Minibinder variants against phosphoribosylglycinamide formyltransferase

Target, phosphoribosylglycinamide formyltransferase: MLKVAVMVSGRGSNLEAILQRQREGVLGAEVSLVVSNYPDVKAVQIANDFGIEVFVCSDRKGNDRKEAQMEISNMLTARDVGLVVLAGYDRILTKEFVRHWQGRIINIHPSLLPAFGGTLHAQAEALKHGVKISGCTVHFVTEDVDAGPIIAQAAVPVFENDTVESLSDRILREEHRILPEAIRLFAQGRLTIQNGKVLIKG

Starting binder: SGRREISDKEFKELIKYLKEEAEKTNWDSLDPLGFEEEDKIADEHFDKFLNEFLEEKGLKISEKLLNYAAAKFYGAVFELIFPYA

Computed backbone of the complex, before any changes:
């Protein structure tokens, strides 16, 4: 069974959605490790509540980013991890990490990429710009931030009276659906990349 | 010199102090995408608050405990700025 590591920095709502699917026996993979760059964030509590191993490894204050991510990579290898899932992880991956895990890293971003990429404030930017349709994107991670081959997208309407909170909640419901599905498709070997585009087999 | 090593109780007080100072800080001008400029600003606030606490109480702290306190501070800041992430 495919072993998955989920990397988080905060609330962990996508992590919780993934773990609920695993508990229900419908994820098709095993989340065996949660990596957090901060102790005491809610995602760490969620992982502990589900009985998942947590590895806290910070690349801030006195820690070198390359060294921290090499340590993470070594831990992932030691746990026989086959897929890395970025779900609210606030650190940019080093080129060394991305190259080592090439084809085995996916991310969820709260916009319809390529719109509003490269920011943690995508919902606020969408509202500021006045778009009428937004959504979320699951994609493979490459050296180009938020520009890797797209696995799945889901659209949501944006209403004139939306706040960052109401838009974020509407997008999150779709994230919780498409991210676990992308993990399942990967675990089934149904994702291939041709000419920078993802094809879903059978 | 003349500073003494922080105790377990004082370390818990330091963590509480750092979180309280983070809550009082205006982070609205930051975009914490993990880029160098935003990291530097958060680091400067951490260093200021840490040094104020240590100086007031005549304490010193090991590198291991400093790194742990910093990680707790950054987690608190991230949750304040991105409550929906």
């Amino acid at each position: 069974m495919l072993k998955v590591a989920v990397m988080v920095s905060g609330r962990g709502s996508n992590l919780e959605a993934i773990l609920q699917r695993q508990r229900e026996g419908v994820l098709g993979a095993e989340v065996s490790l949660v990596v957090s760059n901060y102790p005491d964030v809610k995602a760490v509590q969620i992982a502990n509540d589900f009985g998942i191993e947590v590895f806290v490894c910070s690349d801030r204050k006195g820690n070198d980013r390359k060294e921290a991510q090499m340590e993470i990579s070594n831990m992932l290898t030691a746990r026989d991890v086959g897929l890395v899932v970025l779900a609210g992880y606030d650190r940019i991956l080093t080129k060394e990490f991305v190259r080592h895990w090439q084809g085995r890293i996916i991310n969820i971003h709260p916009s319809l990429l390529p719109a509003f990429g490269g920011t943690l404030h995508a919902q606020a930017e969408a509202l500021k710009h006045g778009v009428k349709i937004s959504g979320c994107t699951v994609h493979f991670v490459t050296e180009d931030v938020d520009a890797g081959p797209i696995i799945a997208q889901a659209a949501v309407p944006v209403f004139e009276n939306d706040t960052v909170e109401s838009l974020s909640d509407r997008i999150l419901r779709e994230e919780h659906r498409i991210l676990p599905e992308a993990i399942r498709l990967f675990a089934q070997g149904r994702l291939t990349i041709q000419n920078g585009k993802v094809l879903i087999k059978g | 010199s003349g500073r003494r090593e922080i105790s377990d109780k004082e370390f818990k007080e330091l963590i509480k102090y750092l979180k309280e100072e983070a809550e009082k800080t205006n982070w609205d001008s930051l975009d914490p995408l993990g880029f160098e400029e935003e990291d530097k600003i958060a680091d400067e606030h951490f260093d200021k608050f840490l040094n104020e606490f240590l100086e007031e109480k005549g304490l010193k702290i090991s590198e291991k405990l400093l790194n742990y306190a910093a990680a707790k501070f950054y987690g608190a800041v991230f949750e304040l700025i991105f409550p929906y992430a």

All structures and outcomes here come from computed predictions of the interface, and none is measured.

1. Assessed p.Gly34Asp; the binder is predicted to perform like the starting design. In a binder loop, the backbone of Gly34 hydrogen-bonds to target Arg65, whereas Asp34 has no lasting partner. Its neighbours pick up contacts: Pro32 makes a backbone hydrogen bond to target Thr119, and Phe35 meets target Gly118 and Thr119. Gains and losses may cancel. The starting design remains the incumbent.

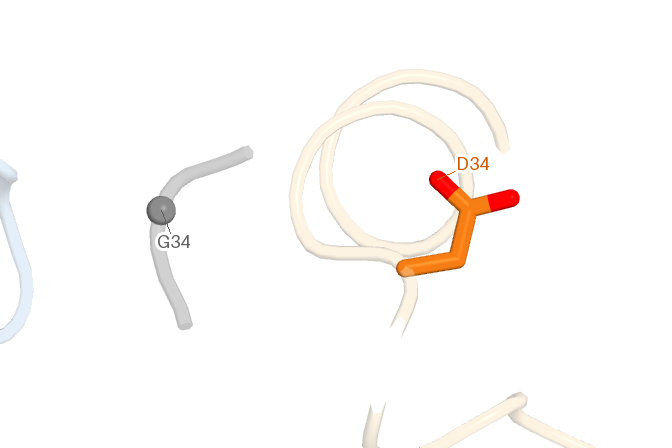
Close-up of p.Gly34Asp with the old binder laid onto the new pose, the old side chain gray and the new one orange; target residues, blue in close-ups, are too distant to appear here. Each close-up shows one of several predicted models, with close polar atoms joined by dashes; some don't hold up in repeat predictions, and the text doesn't count them.

2. Binder with p.Ala42Ile — a stronger predicted hit than the incumbent. This position on helix 2 only grazes target Arg60 with either side chain, so its own contacts do not explain the gain. Farther off, binder Tyr84 comes to rest against target Leu172. The larger hydrophobic residue may adjust how the binder sits. The mutation is carried forward.

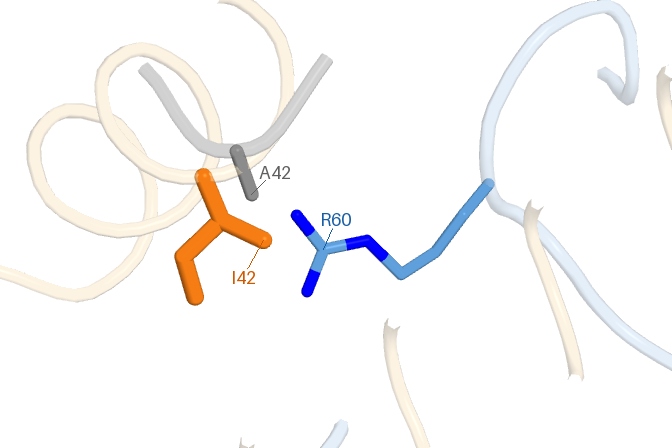
The p.Ala42Ile site with target Arg60.

3. It seems from the prediction that the variant with p.Asp31Asn, p.Phe46Lys and p.Tyr84Asn binds less strongly than the incumbent. Binder loop residue 31 stays against target His121. On helix 2, Lys46 loses the phenylalanine's packing with target Lys61, which also parts from binder Asp47 and Ala70. In the binder's terminal loop, Asn84 trades packing with target Glu165 and Ser168 for hydrogen bonds to Ser13 and Asp169. The salt bridge from binder Lys19 to target Asp40 also goes. Placing a lysine near Lys61 is a plausible cost, but no mutation is isolated, and none is kept.

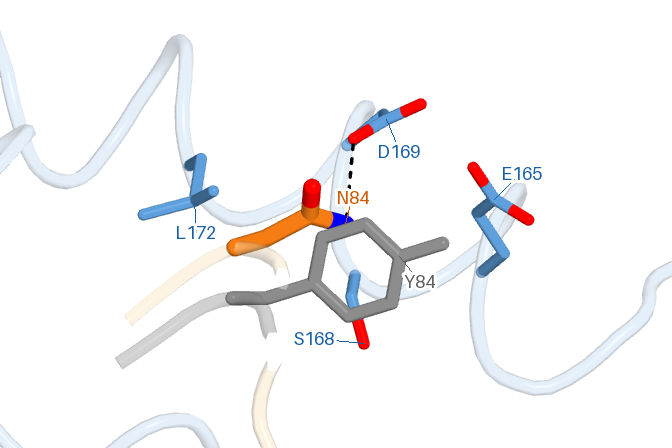
The p.Tyr84Asn site with target Glu165, Ser168, Asp169 and Leu172.

4. Predicted effect on affinity, p.Glu36His: detrimental. Glu36, on binder helix 2, has no persistent target contact, and histidine merely brushes target Arg91 and Ile92. Meanwhile, target Arg60 loses its packing with binder Asp39 and its salt bridge with Asp43, and binder Tyr84 exchanges target Leu172 for Val164. The cost appears indirect, perhaps a loosened hold on Arg60. Glu36 stays.

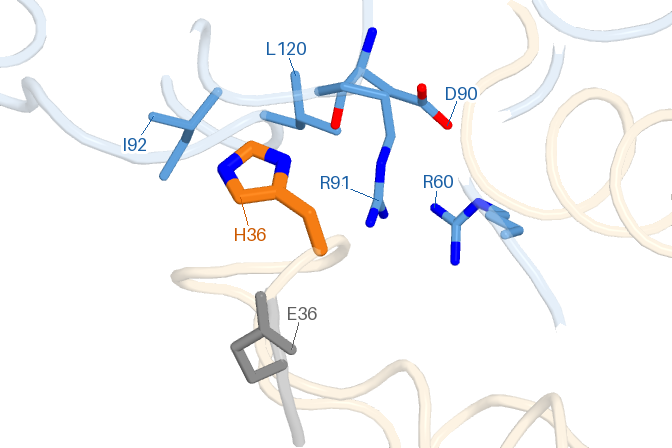
The p.Glu36His site with target Arg60, Asp90, Arg91, Ile92 and Leu120, the old binder laid onto the new pose.

5. Following p.Ala85His, the binder is expected to bind more weakly. Its last residue, as alanine, makes backbone-to-backbone hydrogen bonds with target Arg11 and Gly12; histidine retains only the link to Arg11. Binder Asp39 also loses its packing, and Asp43 its salt bridge, with target Arg60, while binder Tyr84 leaves target Leu172. A bulkier terminus may fit less easily along this target loop. Ala85 stays.

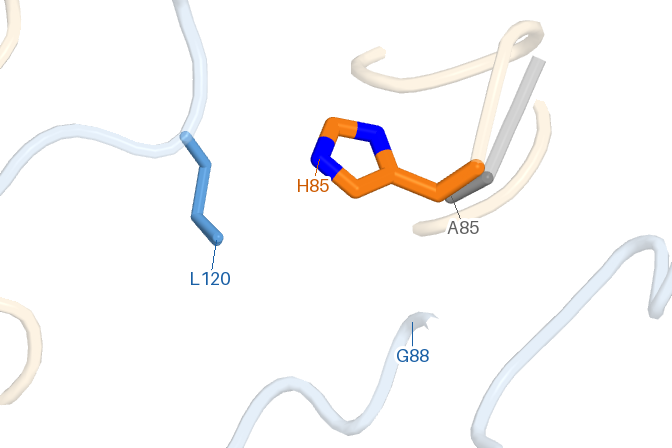
The p.Ala85His site with target Gly88 and Leu120.

6. Assessed p.Tyr74Phe with p.Glu79Gln; the binder is predicted to underperform the incumbent. Both sit on helix 3. Without the hydroxyl, residue 74 keeps target Tyr38 but loses Arg60 and Lys61. Binder Gln79 still touches target Val41, but gives up Gly10 and the hydrogen bond to the Lys42 backbone, for which a carboxylate may be the better acceptor. The losses at binder Asp39, Asp43 and Tyr84 seen in variant 5 recur. Either mutation could be responsible, and both are dropped.

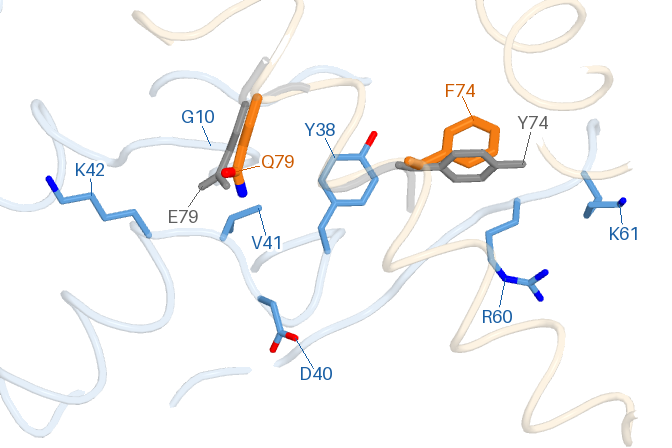
The p.Glu79Gln and p.Tyr74Phe sites with target Gly10, Tyr38, Val41, Lys42, Arg60 and Lys61.

7. Binder with p.Lys72Ile — a stronger modelled hit than the incumbent. On binder helix 3, Lys72 lies against target Pro39 and Asp40 and forms a salt bridge with the latter. Isoleucine keeps only the packing with Asp40. Target Arg11 gains a contact with binder Glu79 and loses a backbone hydrogen bond from binder Pro83. These contacts do not readily explain the gain; possibly the salt bridge is worth less than the cost of stripping water from the lysine. Ile72 joins the incumbent.

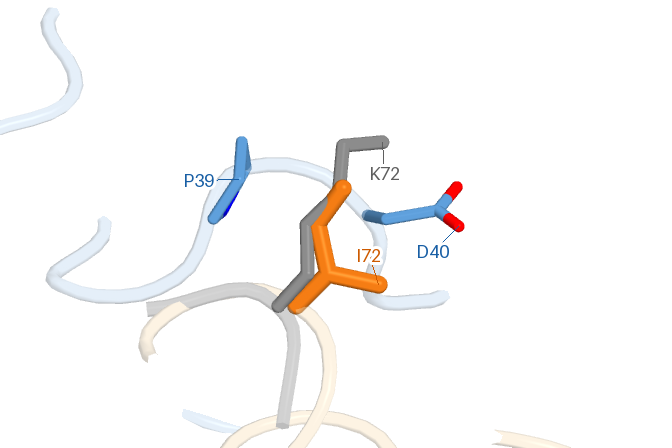
The p.Lys72Ile site with target Pro39 and Asp40.

8. It seems that the p.Leu66Arg variant, as modelled, binds about as strongly as the incumbent. Leu66, on binder helix 3, touches target Lys61, while arginine finds no stable partner. Binder Phe46 loses Lys61 too, but Ile72 reaches target Pro39 and binder Pro83 regains its backbone hydrogen bond to target Arg11, which may compensate. Leu66 is retained.

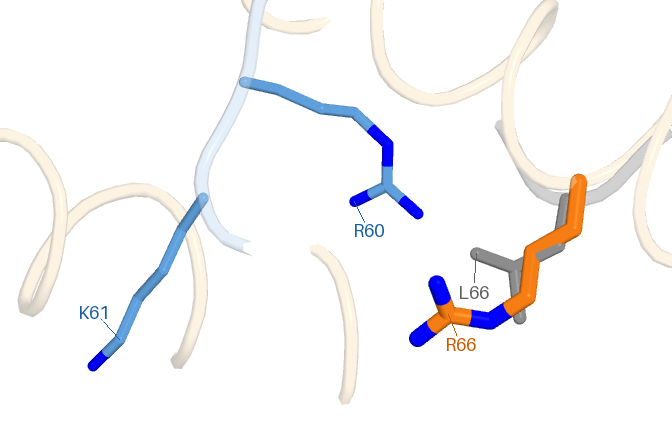
The p.Leu66Arg site with target Arg60 and Lys61.

9. Computed effect on affinity, p.Phe35Glu with p.Glu38Arg and p.Tyr74Ala: beneficial. On binder helix 2, Phe35 rests against target Ile92 and Leu120. Glutamate instead forms salt bridges with target Arg65 and Arg91, lies along Arg91 and Ile92, and hydrogen-bonds to the Ile92 backbone. Binder residue 38, previously without a lasting contact, now skims target Asp90 and Leu120. On helix 3, Ala74 keeps target Tyr38 and Arg60 but not Lys61, and binder Ile72 gains target Pro39. The new charge pairs look well matched, but the gain cannot be assigned to one mutation. All three are carried forward.

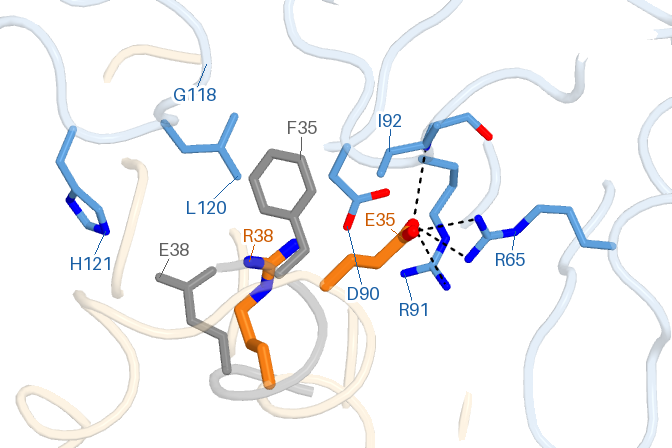
The p.Phe35Glu and p.Glu38Arg sites with target Arg65, Asp90, Arg91, Ile92 and Leu120.

10. Following p.Glu35Phe, the binder is predicted to bind about as strongly as before. The restored ring lies against target Arg65, Arg91 and Ile92 without the glutamate's salt bridges or hydrogen bond, and binder Ala85 loses its backbone link to target Arg11. Aromatic packing apparently serves as well as charge pairing here. This suggests that the gain in variant 9 owes more to binder Arg38, Ala74 or both. The incumbent keeps Glu35.

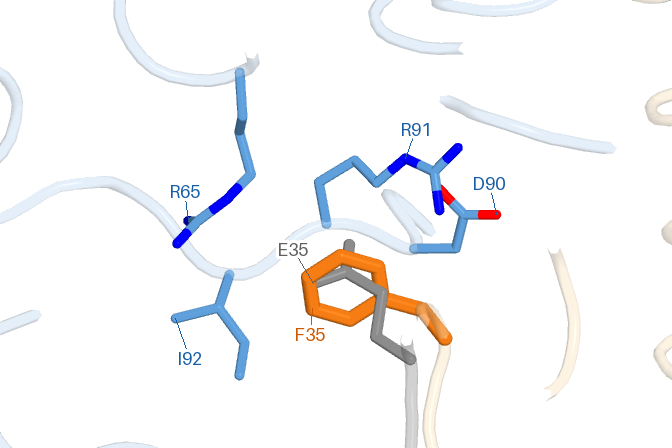
The p.Glu35Phe site with target Arg65, Asp90, Arg91 and Ile92.

11. Assessed p.Asp43Lys, p.Ala74Tyr and p.Gly75Ile; the binder is predicted to underperform the incumbent by a wide margin. The variant cannot be placed reliably on the target, so its contacts are unknown. In the incumbent, Asp43 on helix 2 pairs with target Arg60 and touches Lys61, so a lysine would face like charges. On helix 3, Ala74 meets target Tyr38 and Arg60, and binder Gly75 lightly touches target Tyr38 and Val41; enlarging both could crowd that surface. Repulsion and crowding are both plausible but cannot be separated. The incumbent stands.

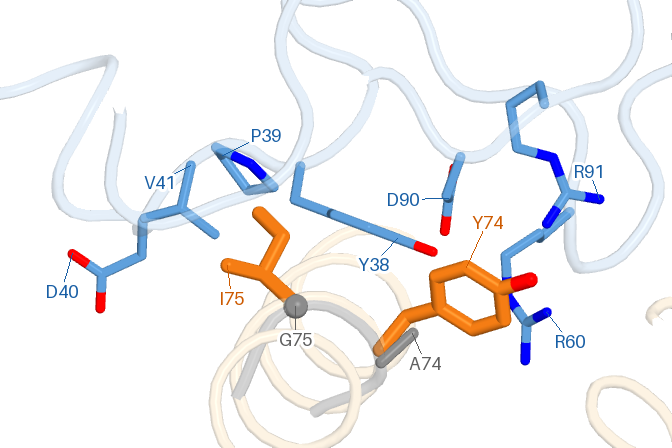
The p.Gly75Ile and p.Ala74Tyr sites with target Tyr38, Pro39, Val41 and Arg60, the variant laid onto the earlier design's pose.

12. Binder with p.Asp47Asn — a predicted hit comparable to the incumbent. The salt bridge from this helix 2 position to target Lys61 becomes a hydrogen bond. Binder Glu35 also loses its packing with target Ile92 and comes near the like-charged Asp59. A neutral polar partner therefore seems sufficient at binder position 47. Asp47 is retained.

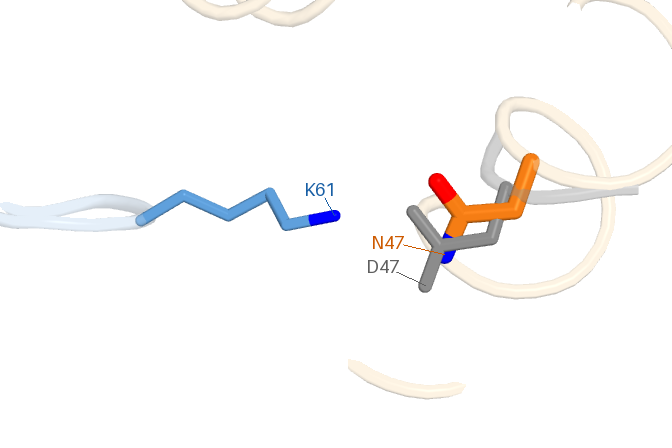
The p.Asp47Asn site with target Lys61.

13. It seems from the model that the p.Phe78Leu variant binds far less strongly than the incumbent. From binder helix 3, Phe78 nestles among target Ser9, Gly10, Tyr38 and Asp90. Leucine no longer reaches Gly10. Next door, binder Glu79 loses its packing with target Gly10 and Arg11 and its backbone hydrogen bond to Arg11, although binder Pro83 gains one. The broad, flat ring probably fills this site and steadies its neighbour in a way leucine cannot. Phe78 stays.

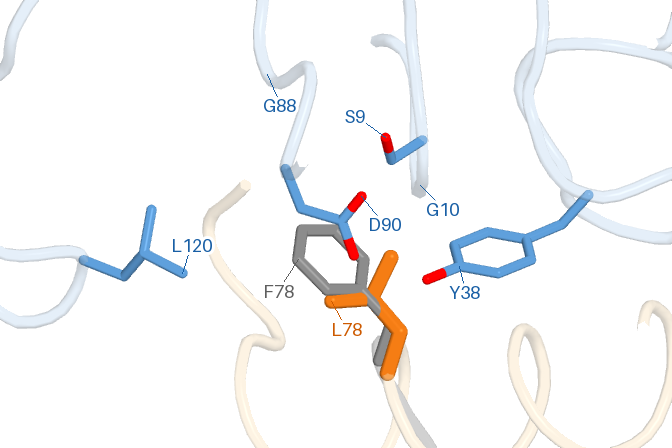
The p.Phe78Leu site with target Ser9, Gly10, Tyr38, Gly88, Asp90 and Leu120.

14. Expected effect on affinity, p.Pro83Asn: detrimental. In the binder's terminal loop, asparagine preserves proline's packing with target Arg11 and adds a backbone hydrogen bond to it, while binder Glu79 stops packing against that arginine. This exchange does not clearly explain the decline. Proline restricts backbone motion, so replacing it may leave the loop more costly to order. Pro83 stays.

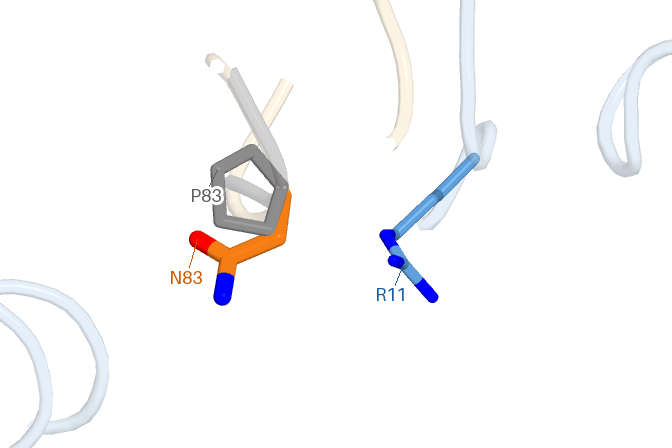
The p.Pro83Asn site with target Arg11.

15. Following p.Ala74Phe, the binder is computed to bind more weakly. Alanine on helix 3 touches target Tyr38 and Arg60, but the larger phenylalanine touches only Tyr38. Binder Asp39 loses both its packing and its salt bridge with target Arg60, and binder Phe46 parts from target Lys61. The ring may push Arg60 away from helix 2. As a lone mutation, this supports a preference for a small residue here, and Ala74 stays.

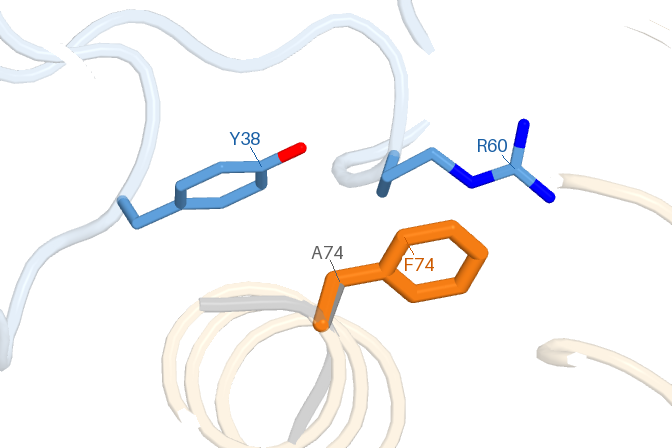
The p.Ala74Phe site with target Tyr38 and Arg60.

16. Assessed p.Asp39Glu with p.Ala74Ile; the modelled binder underperforms the incumbent. On helix 2, Asp39 holds target Arg60 through a salt bridge, packing and a backbone hydrogen bond, and also pairs with Arg91. The longer glutamate keeps only the Arg91 bridge. Binder Ile74 still meets target Tyr38 and Arg60, while binder Glu35 loses its hydrogen bond to the target Ile92 backbone. Extra length at 39, extra bulk at 74, or both may disturb the fit around Arg60. Neither mutation is kept.

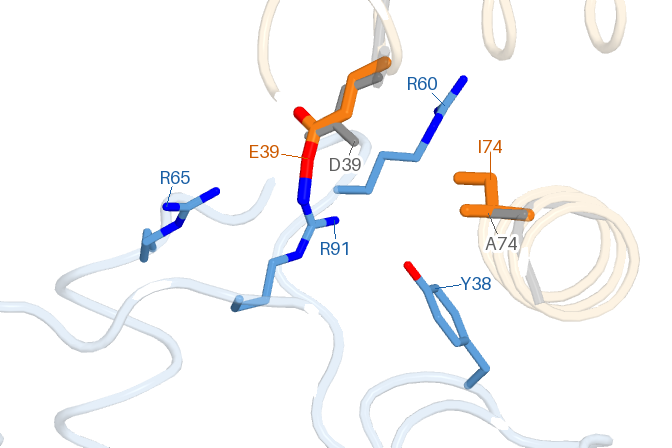
The p.Asp39Glu and p.Ala74Ile sites with target Tyr38, Arg60, Arg65 and Arg91.

17. Binder with p.Glu79Gly and p.Phe82Glu — a weaker predicted hit than the incumbent. Glycine on helix 3 forfeits the glutamate's packing with target Gly10, Arg11 and Val41, along with its hydrogen bonds to Arg11 and Lys42. In the following binder loop, Glu82 gives up the ring's contacts with target Leu120 and His121 and only grazes Arg11. Binder Pro83 gains a backbone hydrogen bond to that arginine, while binder Tyr84 loses target Leu172. Both mutations remove packing, so either could account for the result. Both are dropped.

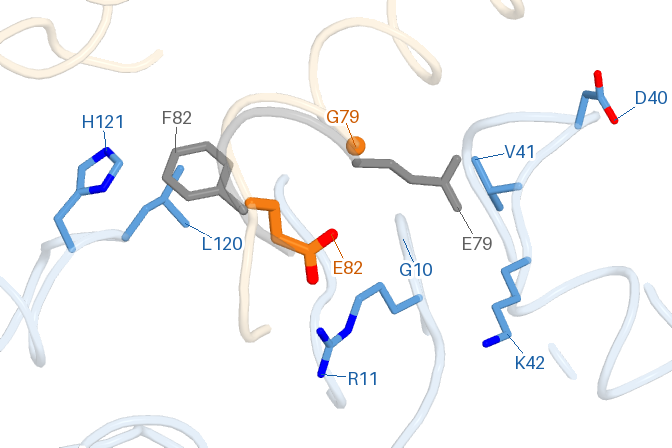
The p.Glu79Gly and p.Phe82Glu sites with target Gly10, Arg11, Val41, Lys42, Leu120 and His121.

18. It seems that the variant with p.Asp31Lys and p.Ala71Asp, as predicted, binds more strongly than the incumbent. Binder loop residue 31 stays against target His121 but loses its hydrogen bond to it. On helix 3, Asp71 keeps alanine's packing with target Pro39 and adds a hydrogen bond to Ser58. Binder Asn67 now touches target Lys61, and binder Ala85 loses its backbone link to target Arg11. Giving the serine a polar partner is a plausible source of the gain, though neither mutation is tested alone. Both are carried forward.

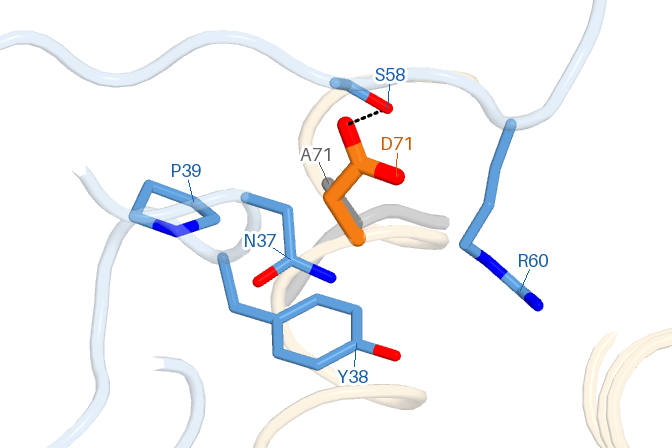
The p.Ala71Asp site with target Asn37, Tyr38, Pro39, Ser58 and Arg60.

Variant 18 is the best design overall, with a confidently modelled interface and a predicted performance far above that of the start. It carries p.Asp31Lys, p.Phe35Glu, p.Glu38Arg, p.Ala42Ile, p.Ala71Asp, p.Lys72Ile and p.Tyr74Ala.

Final binder: SGRREISDKEFKELIKYLKEEAEKTNWDSLKPLGEEERDKIIDEHFDKFLNEFLEEKGLKISEKLLNYAADIFAGAVFELIFPYA

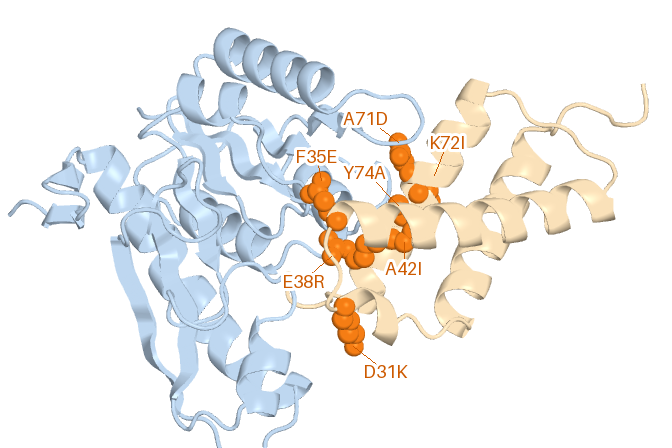
The whole final complex, with the target pale blue, the binder pale orange and the side chains that differ from the start as orange spheres.

Against this target, the predictions favor an acidic face on binder helix 2, with aspartates at 39 and 43 engaging target Arg60 and the former also reaching Arg91. Other binder positions are more tolerant: 35 accepts glutamate or phenylalanine against target Arg65, Arg91 and Ile92, and 47 accepts aspartate or asparagine opposite target Lys61. Isoleucine is preferred to alanine at binder position 42, despite little direct contact.

On binder helix 3, the clearest predicted need is the aromatic Phe78, set among target Ser9, Gly10, Tyr38 and Asp90. The predictions also favor a small residue at 74, isoleucine over lysine at 72, and Pro83 and Ala85 in the binder's terminal loop. Binder Phe46, Asp71, Glu79 and Phe82 appear useful too, though the evidence for them, as for Asp39 and Asp43, comes from combined mutations.

The predictions argue against shrinking binder Phe78 to leucine, placing bulk at 74 and possibly 75, and putting histidine at 36 or 85. Lysines at 43 and 46, facing target Arg60 and Lys61, are also suspect. Loosened contact with target Arg60 recurs among the variants predicted to bind more weakly, so it is worth checking even when the mutation lies elsewhere.